Edits to a nanobody designed against a DUF6504 domain-containing protein

The starting design was a 114-residue nanobody, modelled against a largely β-stranded face of a DUF6504 domain-containing protein from Syntrophomonadaceae. All structures and binding outcomes here are computational predictions, and none came from an assay.

Target: MSKLRHQTLQVSCNDQGSPSCLQKDQQTAQVEQVLDCWRDTGCWWEGESEKLFYRLSLDNGAVVEIYRDMEAHTWVLYKVYD

Starting design: QVQLQESGGGLVQAGGSLRLSCAASGSSYSFFYMGWYRQAPGKQREFVAISPGLMTIYAGSVKGRFTISRDNAKNTVYLQMNSLEPEDTAVYYCNVDDNNGNYWGQGTQVTVSA

Predicted structure:
Amino acid sequence: MSKLRHQTLQVSCNDQGSPSCLQKDQQTAQVEQVLDCWRDTGCWWEGESEKLFYRLSLDNGAVVEIYRDMEAHTWVLYKVYD
Amino acid sequence: QVQLQESGGGLVQAGGSLRLSCAASGSSYSFFYMGWYRQAPGKQREFVAISPGLMTIYAGSVKGRFTISRDNAKNTVYLQMNSLEPEDTAVYYCNVDDNNGNYWGQGTQVTVSA
Repeated sequence: MSKLRHQTLQVSCNDQGSPSCLQKDQQTAQVEQVLDCWRDTGCWWEGESEKLFYRLSLDNGAVVEIYRDMEAHTWVLYKVYD
Repeated sequence: QVQLQESGGGLVQAGGSLRLSCAASGSSYSFFYMGWYRQAPGKQREFVAISPGLMTIYAGSVKGRFTISRDNAKNTVYLQMNSLEPEDTAVYYCNVDDNNGNYWGQGTQVTVSA
């Protein structure tokens, strides 16, 4: 069961530019696999920015979706799958 | 501070090909993504193709005709544009992100004549 989060996080990328480590509130998780990557403009009619989404599997067993806000240049934890 | 140098634009007849290049310098980090957007006169800038890491994502209107590629050793991104149509006429902008900042090139004009 997934839950929406919309929480700011820090993301490190590896030498190939792929997300490799996620950090939030002093907790970290390593990315095991990038499962999917897609672009979404969201609710553009309300001024929502373009986002680059990733679905990731993590070393703590979680699957998450994160996005890079292309206008604010920040990372957001969007969804956590149970 | 990241500096971008774009090249490869020009005038070409419909059905022709062009290859754009954008070399990035001045970053001490790997680029999270490198890519291309374009803007036709009187229109909003639109997405063309991006390469986050080694993955590729294309706008539907160019898929199958355009190919993005990266040479990470040179911090250079390329756009091979085949089967060009007059509707591809635009200024093409290089866009890169080193996870600390997002950077835009000055643009290179691509003009496709009927």

Numbering is sequential along each chain, and residues belong to the binder unless marked as the target's. In CDR1, Ser30 hydrogen-bonded to the backbone of target Asp15, Phe32 lay among strand residues, and Tyr33 met target Met70. Pro52, Met55 and Ile57 of CDR2 gathered around target Cys37. In the framework, Tyr37 hydrogen-bonded to target Glu50 and Phe47 rested against target Arg39. In CDR3, Asp97 formed a salt bridge with target Arg68. This design was the first lead.

The first step combined Asn99Trp and Asn102Ser in CDR3. Asn99 had hydrogen-bonded to target Trp75 and the backbone of target Val11, while Asn102 lay against target His73. The predicted effect was reduced target engagement, and the lead stood. The variant could not be placed reliably. A bulky indole probably could not reproduce the bonds of the small amide at 99, although the edits were not separated.

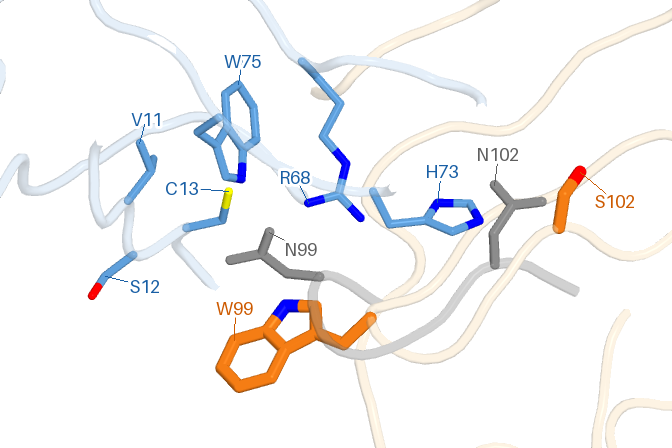
Asn99Trp and Asn102Ser near target Val11, His73 and Trp75, with old side chains gray, new ones orange and target residues blue. The close-ups each come from a single predicted structure, whose polar contacts are dashed; the text goes by what most predictions agree on, which may be fewer bonds.

Phe32Asn replaced a CDR1 ring that had contacted target Cys13, Leu52, Tyr54, Arg68 and Trp75. The model rated this an improvement, and it became the current lead. Asn32 hydrogen-bonded to target Tyr54 and stayed against target Trp75. Elsewhere, Tyr33 reached target Leu52 and Met55 reached target Val34, suggesting that a smaller residue let the neighbouring loops settle closer.

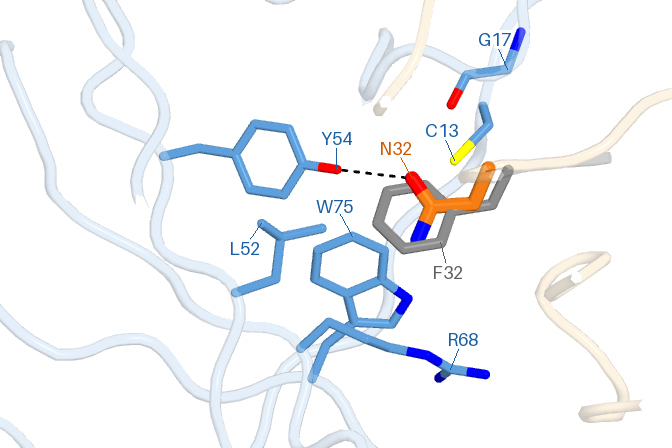
Phe32Asn beside target Leu52, Tyr54, Arg68 and Trp75.

Ser30Val and Asn32Leu followed. Ser30 now simply rested against target Asp15, and Asn32 touched target Tyr54 and Trp75. Of the current lead and this variant, the better predicted binder was the variant, so both edits were kept. Val30 extended to target Gln16, while Leu32 gave up the hydrogen bond and lay against target Arg68 and Trp75. Modest nonpolar side chains may cover these surfaces well without crowding them, though neither edit can be credited alone.

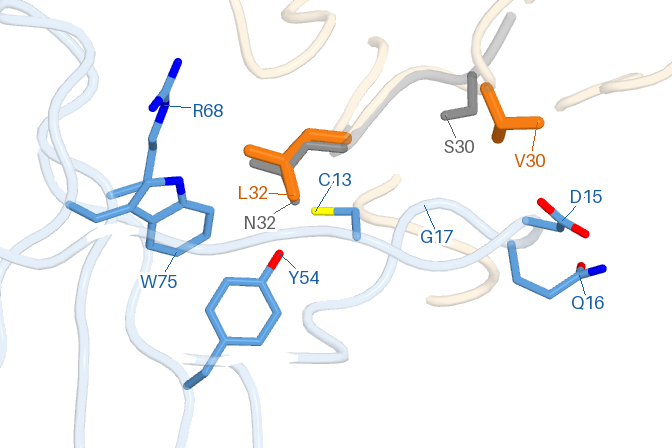
Ser30Val and Asn32Leu with target Asp15, Gln16, Arg68 and Trp75.

Val30Thr and Leu32Trp changed the same positions, which contacted target Asp15 and Gln16, and target Arg68 and Trp75, respectively. Predicted affinity was greatly reduced, and the pair was discarded. Thr30 only grazed the target's 13–17 segment. Trp32 kept target Trp75 but left target Arg68 for target Val11, Ser12, Cys13 and Pro19. The indole may have been too large for leucine's place.

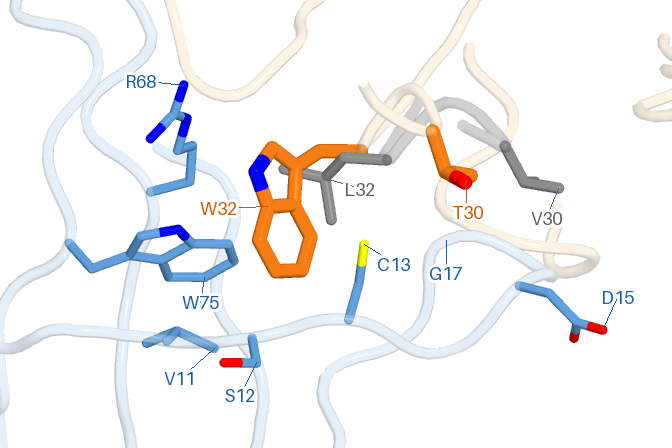
Val30Thr and Leu32Trp among target Val11, Cys13, Asp15 and Trp75.

Leu32Phe alone restored the original ring in place of the leucine lying against target Arg68 and Trp75. Modelled engagement fell far below that of the current lead, which was retained. Phe32 recovered its earlier contacts, but Tyr33 lost target Leu52. This mirrored the Phe32Asn step and suggested that the ring touched more of the target at the expense of its neighbour's fit.

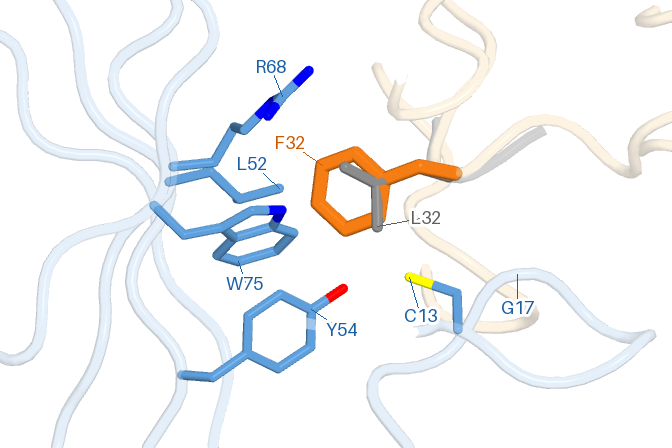
Leu32Phe with target Cys13, Leu52, Tyr54, Arg68 and Trp75.

Pro52Tyr altered the CDR2 proline seated against target Cys37 and Leu52. The prediction was a large regression, and the proline stayed. No dependable binding arrangement emerged. Proline is compact and restrains the backbone, so tyrosine may have both overfilled the site and loosened the loop.

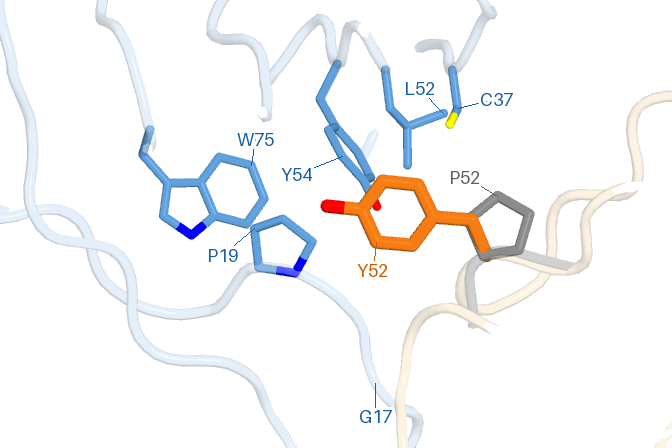
Pro52Tyr, overlaid on the earlier design's pose, near target Cys37 and Leu52.

Gly101Ser and Asn102Ser were made together in CDR3. Gly101 had no persistent target contact, and Asn102 leaned on target His73. The comparison predicted the variant to be the better binder, and it became the current lead. Ser101 merely brushed target Arg68 and His73, whereas Ser102 hydrogen-bonded to that histidine through both backbone and side chain. A short hydroxyl side chain plausibly suited the imidazole, though replacing glycine may also have steadied the loop. The result also pointed to Trp99 as the likelier problem in the first step.

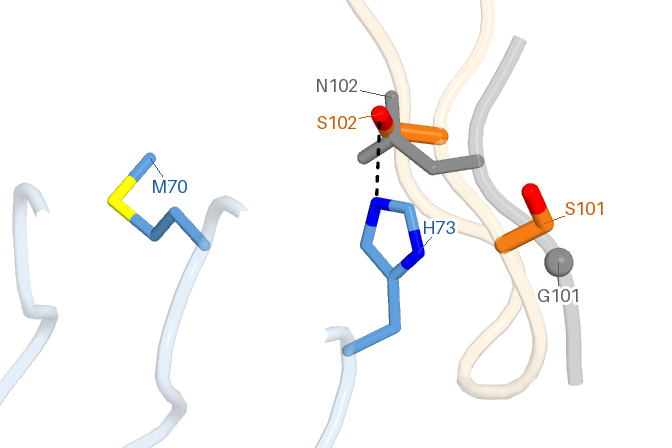
Gly101Ser and Asn102Ser near target Met70 and His73.

Leu54Thr in CDR2 was paired with Asn100Val in CDR3. Leu54 rested on target Gln16, and Asn100 only skirted target Arg68 and His73. Computed affinity was essentially unchanged, and the current lead was kept. Thr54 made fainter contact with the glutamine and Val100 remained peripheral, so neither position appeared to contribute much.

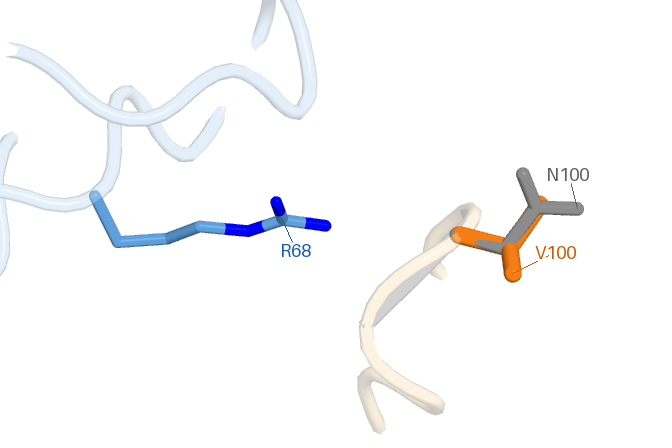
Asn100Val beside target Arg68.

Met55Leu and Ser102His came next. Met55 spanned target Val34 and Cys37, and Ser102 was bonded to target His73. Predicted engagement was reduced, and neither edit was kept. His102 still hydrogen-bonded to target His73 and reached the backbone of target Met70, but its own backbone bond was gone. Leu55 no longer reached target Val34, and Tyr33 lost target Leu52. Either the shorter reach at 55 or the added bulk at 102 could have been responsible.

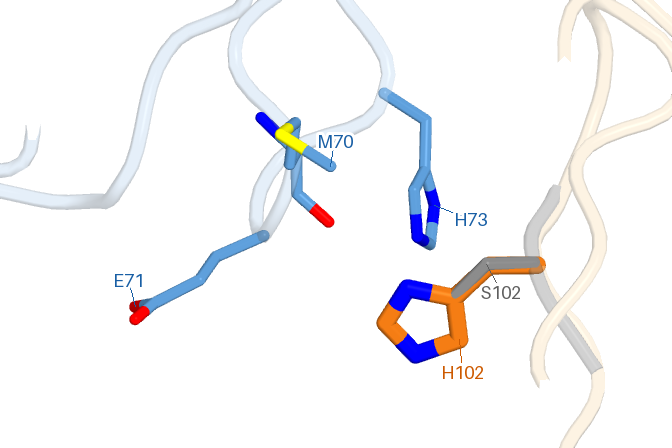
Ser102His with target Met70, Glu71 and His73.

Leu32Phe was then combined with Ile57Glu. Leu32 contacted target Arg68 and Trp75, while Ile57 in CDR2 covered target Cys37 and Trp38. The model returned a large regression, leaving the current lead in place. The variant had no well-defined position on the target. Because Phe32 alone had retained one, a charge against the nonpolar patch at 57 probably added to the damage.

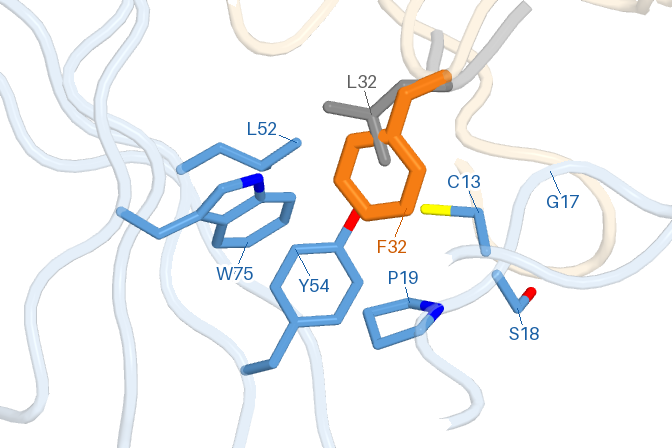
Leu32Phe, overlaid on the earlier design's pose, near target Cys13, Leu52, Tyr54 and Trp75.

Ser28Thr in CDR1 accompanied another Asn100Val edit. Ser28 made no lasting target contact, and Asn100 lay at the fringe of target Arg68 and His73. Neither the variant nor the current lead was predicted to bind appreciably better, so the lead stood. Thr28 stayed clear of the target and Val100 only grazed it, consistent with tolerant positions at the rim.

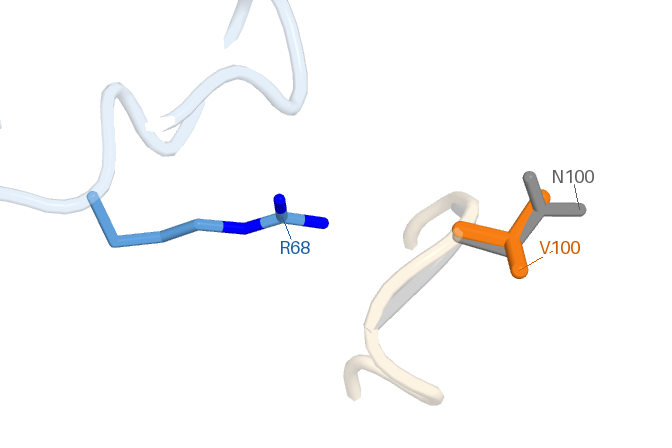
Asn100Val next to target Arg68.

Tyr33Asn and Leu54Phe replaced the ring lying on target Leu52 and Met70 and the leucine against target Gln16. Predicted affinity dropped sharply, and both edits were set aside. The model found no reliable placement. A small amide would probably cover leucine and methionine poorly, although the larger residue at 54 may have contributed.

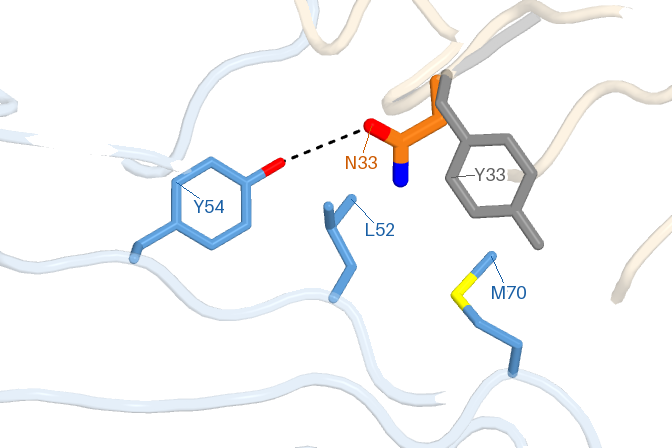
Tyr33Asn with target Leu52, Tyr54 and Met70.

Tyr33Asn was also tried with Gly53Val. Tyr33 contacted target Leu52 and Met70, and Gly53 in CDR2 sat lightly by the target loop of Gln16, Gly17 and Ser18. Modelled engagement was far below that of the current lead, which remained. The placement was again uncertain. The shared edit implicated loss of the tyrosine, but a branched residue could also have strained the turn at 53.

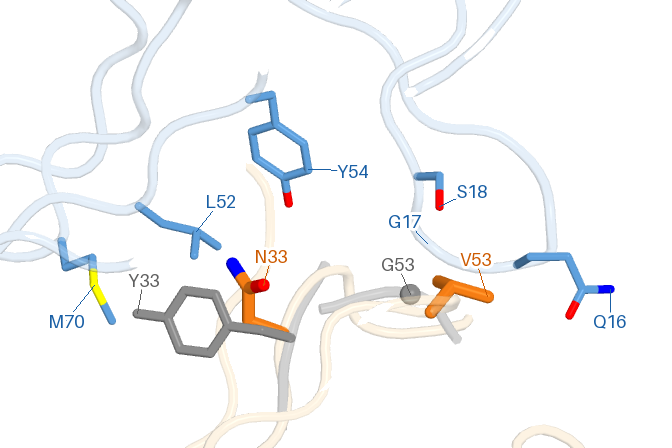
Tyr33Asn and Gly53Val, overlaid on the earlier design's pose, near target Gln16, Ser18, Leu52 and Met70.

Ile50Leu and Pro52Trp both fell in CDR2, where Ile50 brushed target Met70 and Pro52 met target Cys37 and Leu52. The computed result was a large regression, and the pair was dropped. No convincing complex was obtained. The resemblance to Pro52Tyr made tryptophan a likelier cause than the conservative edit at 50.

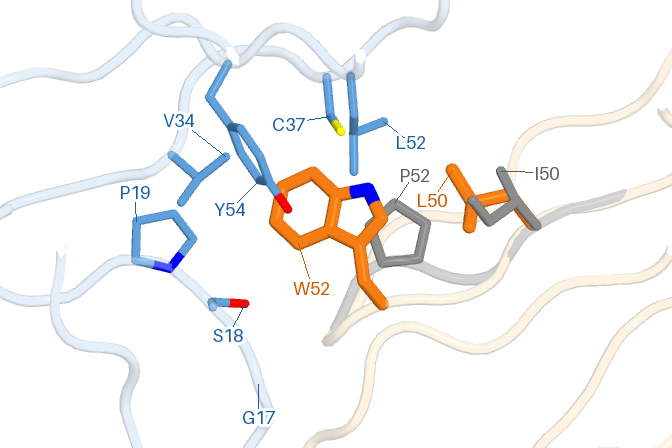
Ile50Leu and Pro52Trp, overlaid on the earlier design's pose, near target Val34, Cys37 and Leu52.

Leu32Tyr and Ile57Met changed the residues facing target Arg68 and Trp75, and target Cys37 and Trp38, respectively. The current lead was by far the better predicted binder and was retained. Tyr32 contacted target Cys13, Gly17 and Trp75, and Met57 added target Leu52. However, Val30 lost target Gln16, Tyr33 lost target Leu52, and Ser102 lost a hydrogen bond to target His73. An aromatic residue at 32 again seemed to disturb the wider fit, though Met57 was not tested alone.

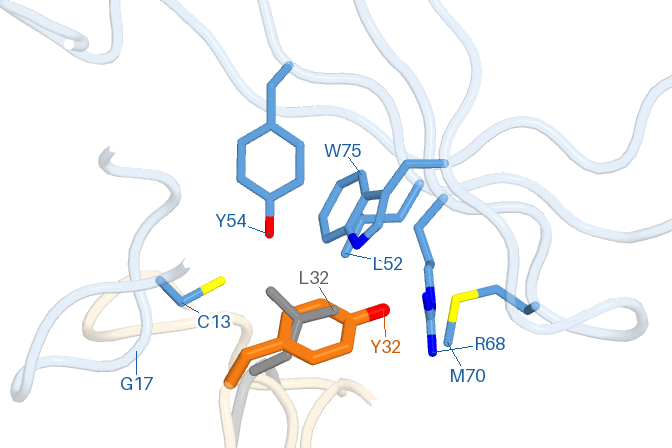
Leu32Tyr among target Cys13, Gly17, Arg68 and Trp75.

Gly53Arg and Ser102Gly altered the glycine beside the target's 16–18 loop and the serine bonded to target His73. Expected affinity was greatly reduced, and the lead did not change. Arg53 hydrogen-bonded to target Gln16 and touched target Ser18, while Gly102 kept only the backbone bond. Asp97 gained a bond to target His73 and Ile57 reached target Arg39, but Leu54, Met55 and Ile57 lost target Gln16, Val34 and Cys37, respectively. Arginine may have pushed CDR2 out of position, with the missing hydroxyl a possible further cost.

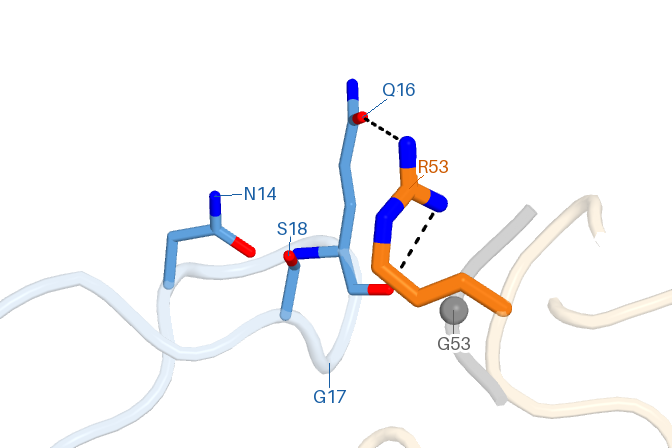
Gly53Arg with target Asn14, Gln16, Gly17 and Ser18.

Pro52Ala and Asp97Glu changed the proline against target Cys37 and Leu52 and the aspartate paired with target Arg68. Predicted engagement was much reduced, and both edits were rejected. The variant could not be positioned with confidence. Alanine would not overfill the site, so proline's shape or rigidity may have mattered, or the longer glutamate may have misaligned the salt bridge.

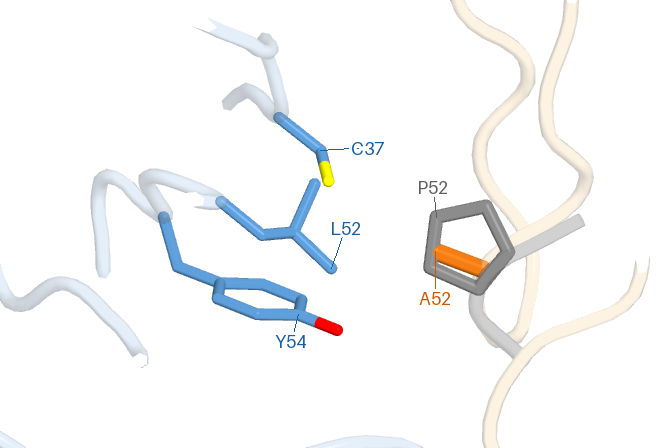
Pro52Ala, overlaid on the earlier design's pose, near target Cys37, Leu52 and Tyr54.

The best design overall carried Ser30Val, Phe32Leu, Gly101Ser and Asn102Ser. It was predicted to bind far better than the starting design, and its interface was modelled with confidence.

Final design: QVQLQESGGGLVQAGGSLRLSCAASGSSYVFLYMGWYRQAPGKQREFVAISPGLMTIYAGSVKGRFTISRDNAKNTVYLQMNSLEPEDTAVYYCNVDDNNSSYWGQGTQVTVSA

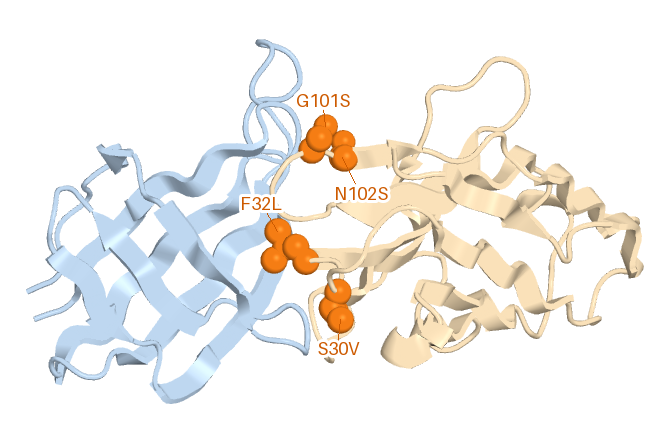
The whole final complex, with the target pale blue, the binder pale orange and side chains that differ from the start as orange spheres.

For this target, the predictions favored a medium-sized, nonaromatic residue at 32, with leucine against target Arg68 and Trp75, alongside valine at 30 against target Asp15 and Gln16. They favored keeping Tyr33 over target Leu52 and Met70, and a compact Pro52 and Gly53 followed by nonpolar Met55 and Ile57 around target Cys37. In CDR3 they favored short polar side chains: Asp97 for target Arg68, Asn99 for target Val11 and Trp75, and Ser102, together with Ser101, for target His73. Most of these preferences came from paired edits, and the framework contacts at 37 and 47 were never varied.

Positions 28 and 100 appeared tolerant, as did threonine at 54. The predictions argued most clearly against aromatic rings at 32 and 52, and less directly against bulk at 53 or 99, a small polar residue at 33 and a negative charge at 57. A side chain that touched more of the target was not favored when its neighbours lost their own contacts.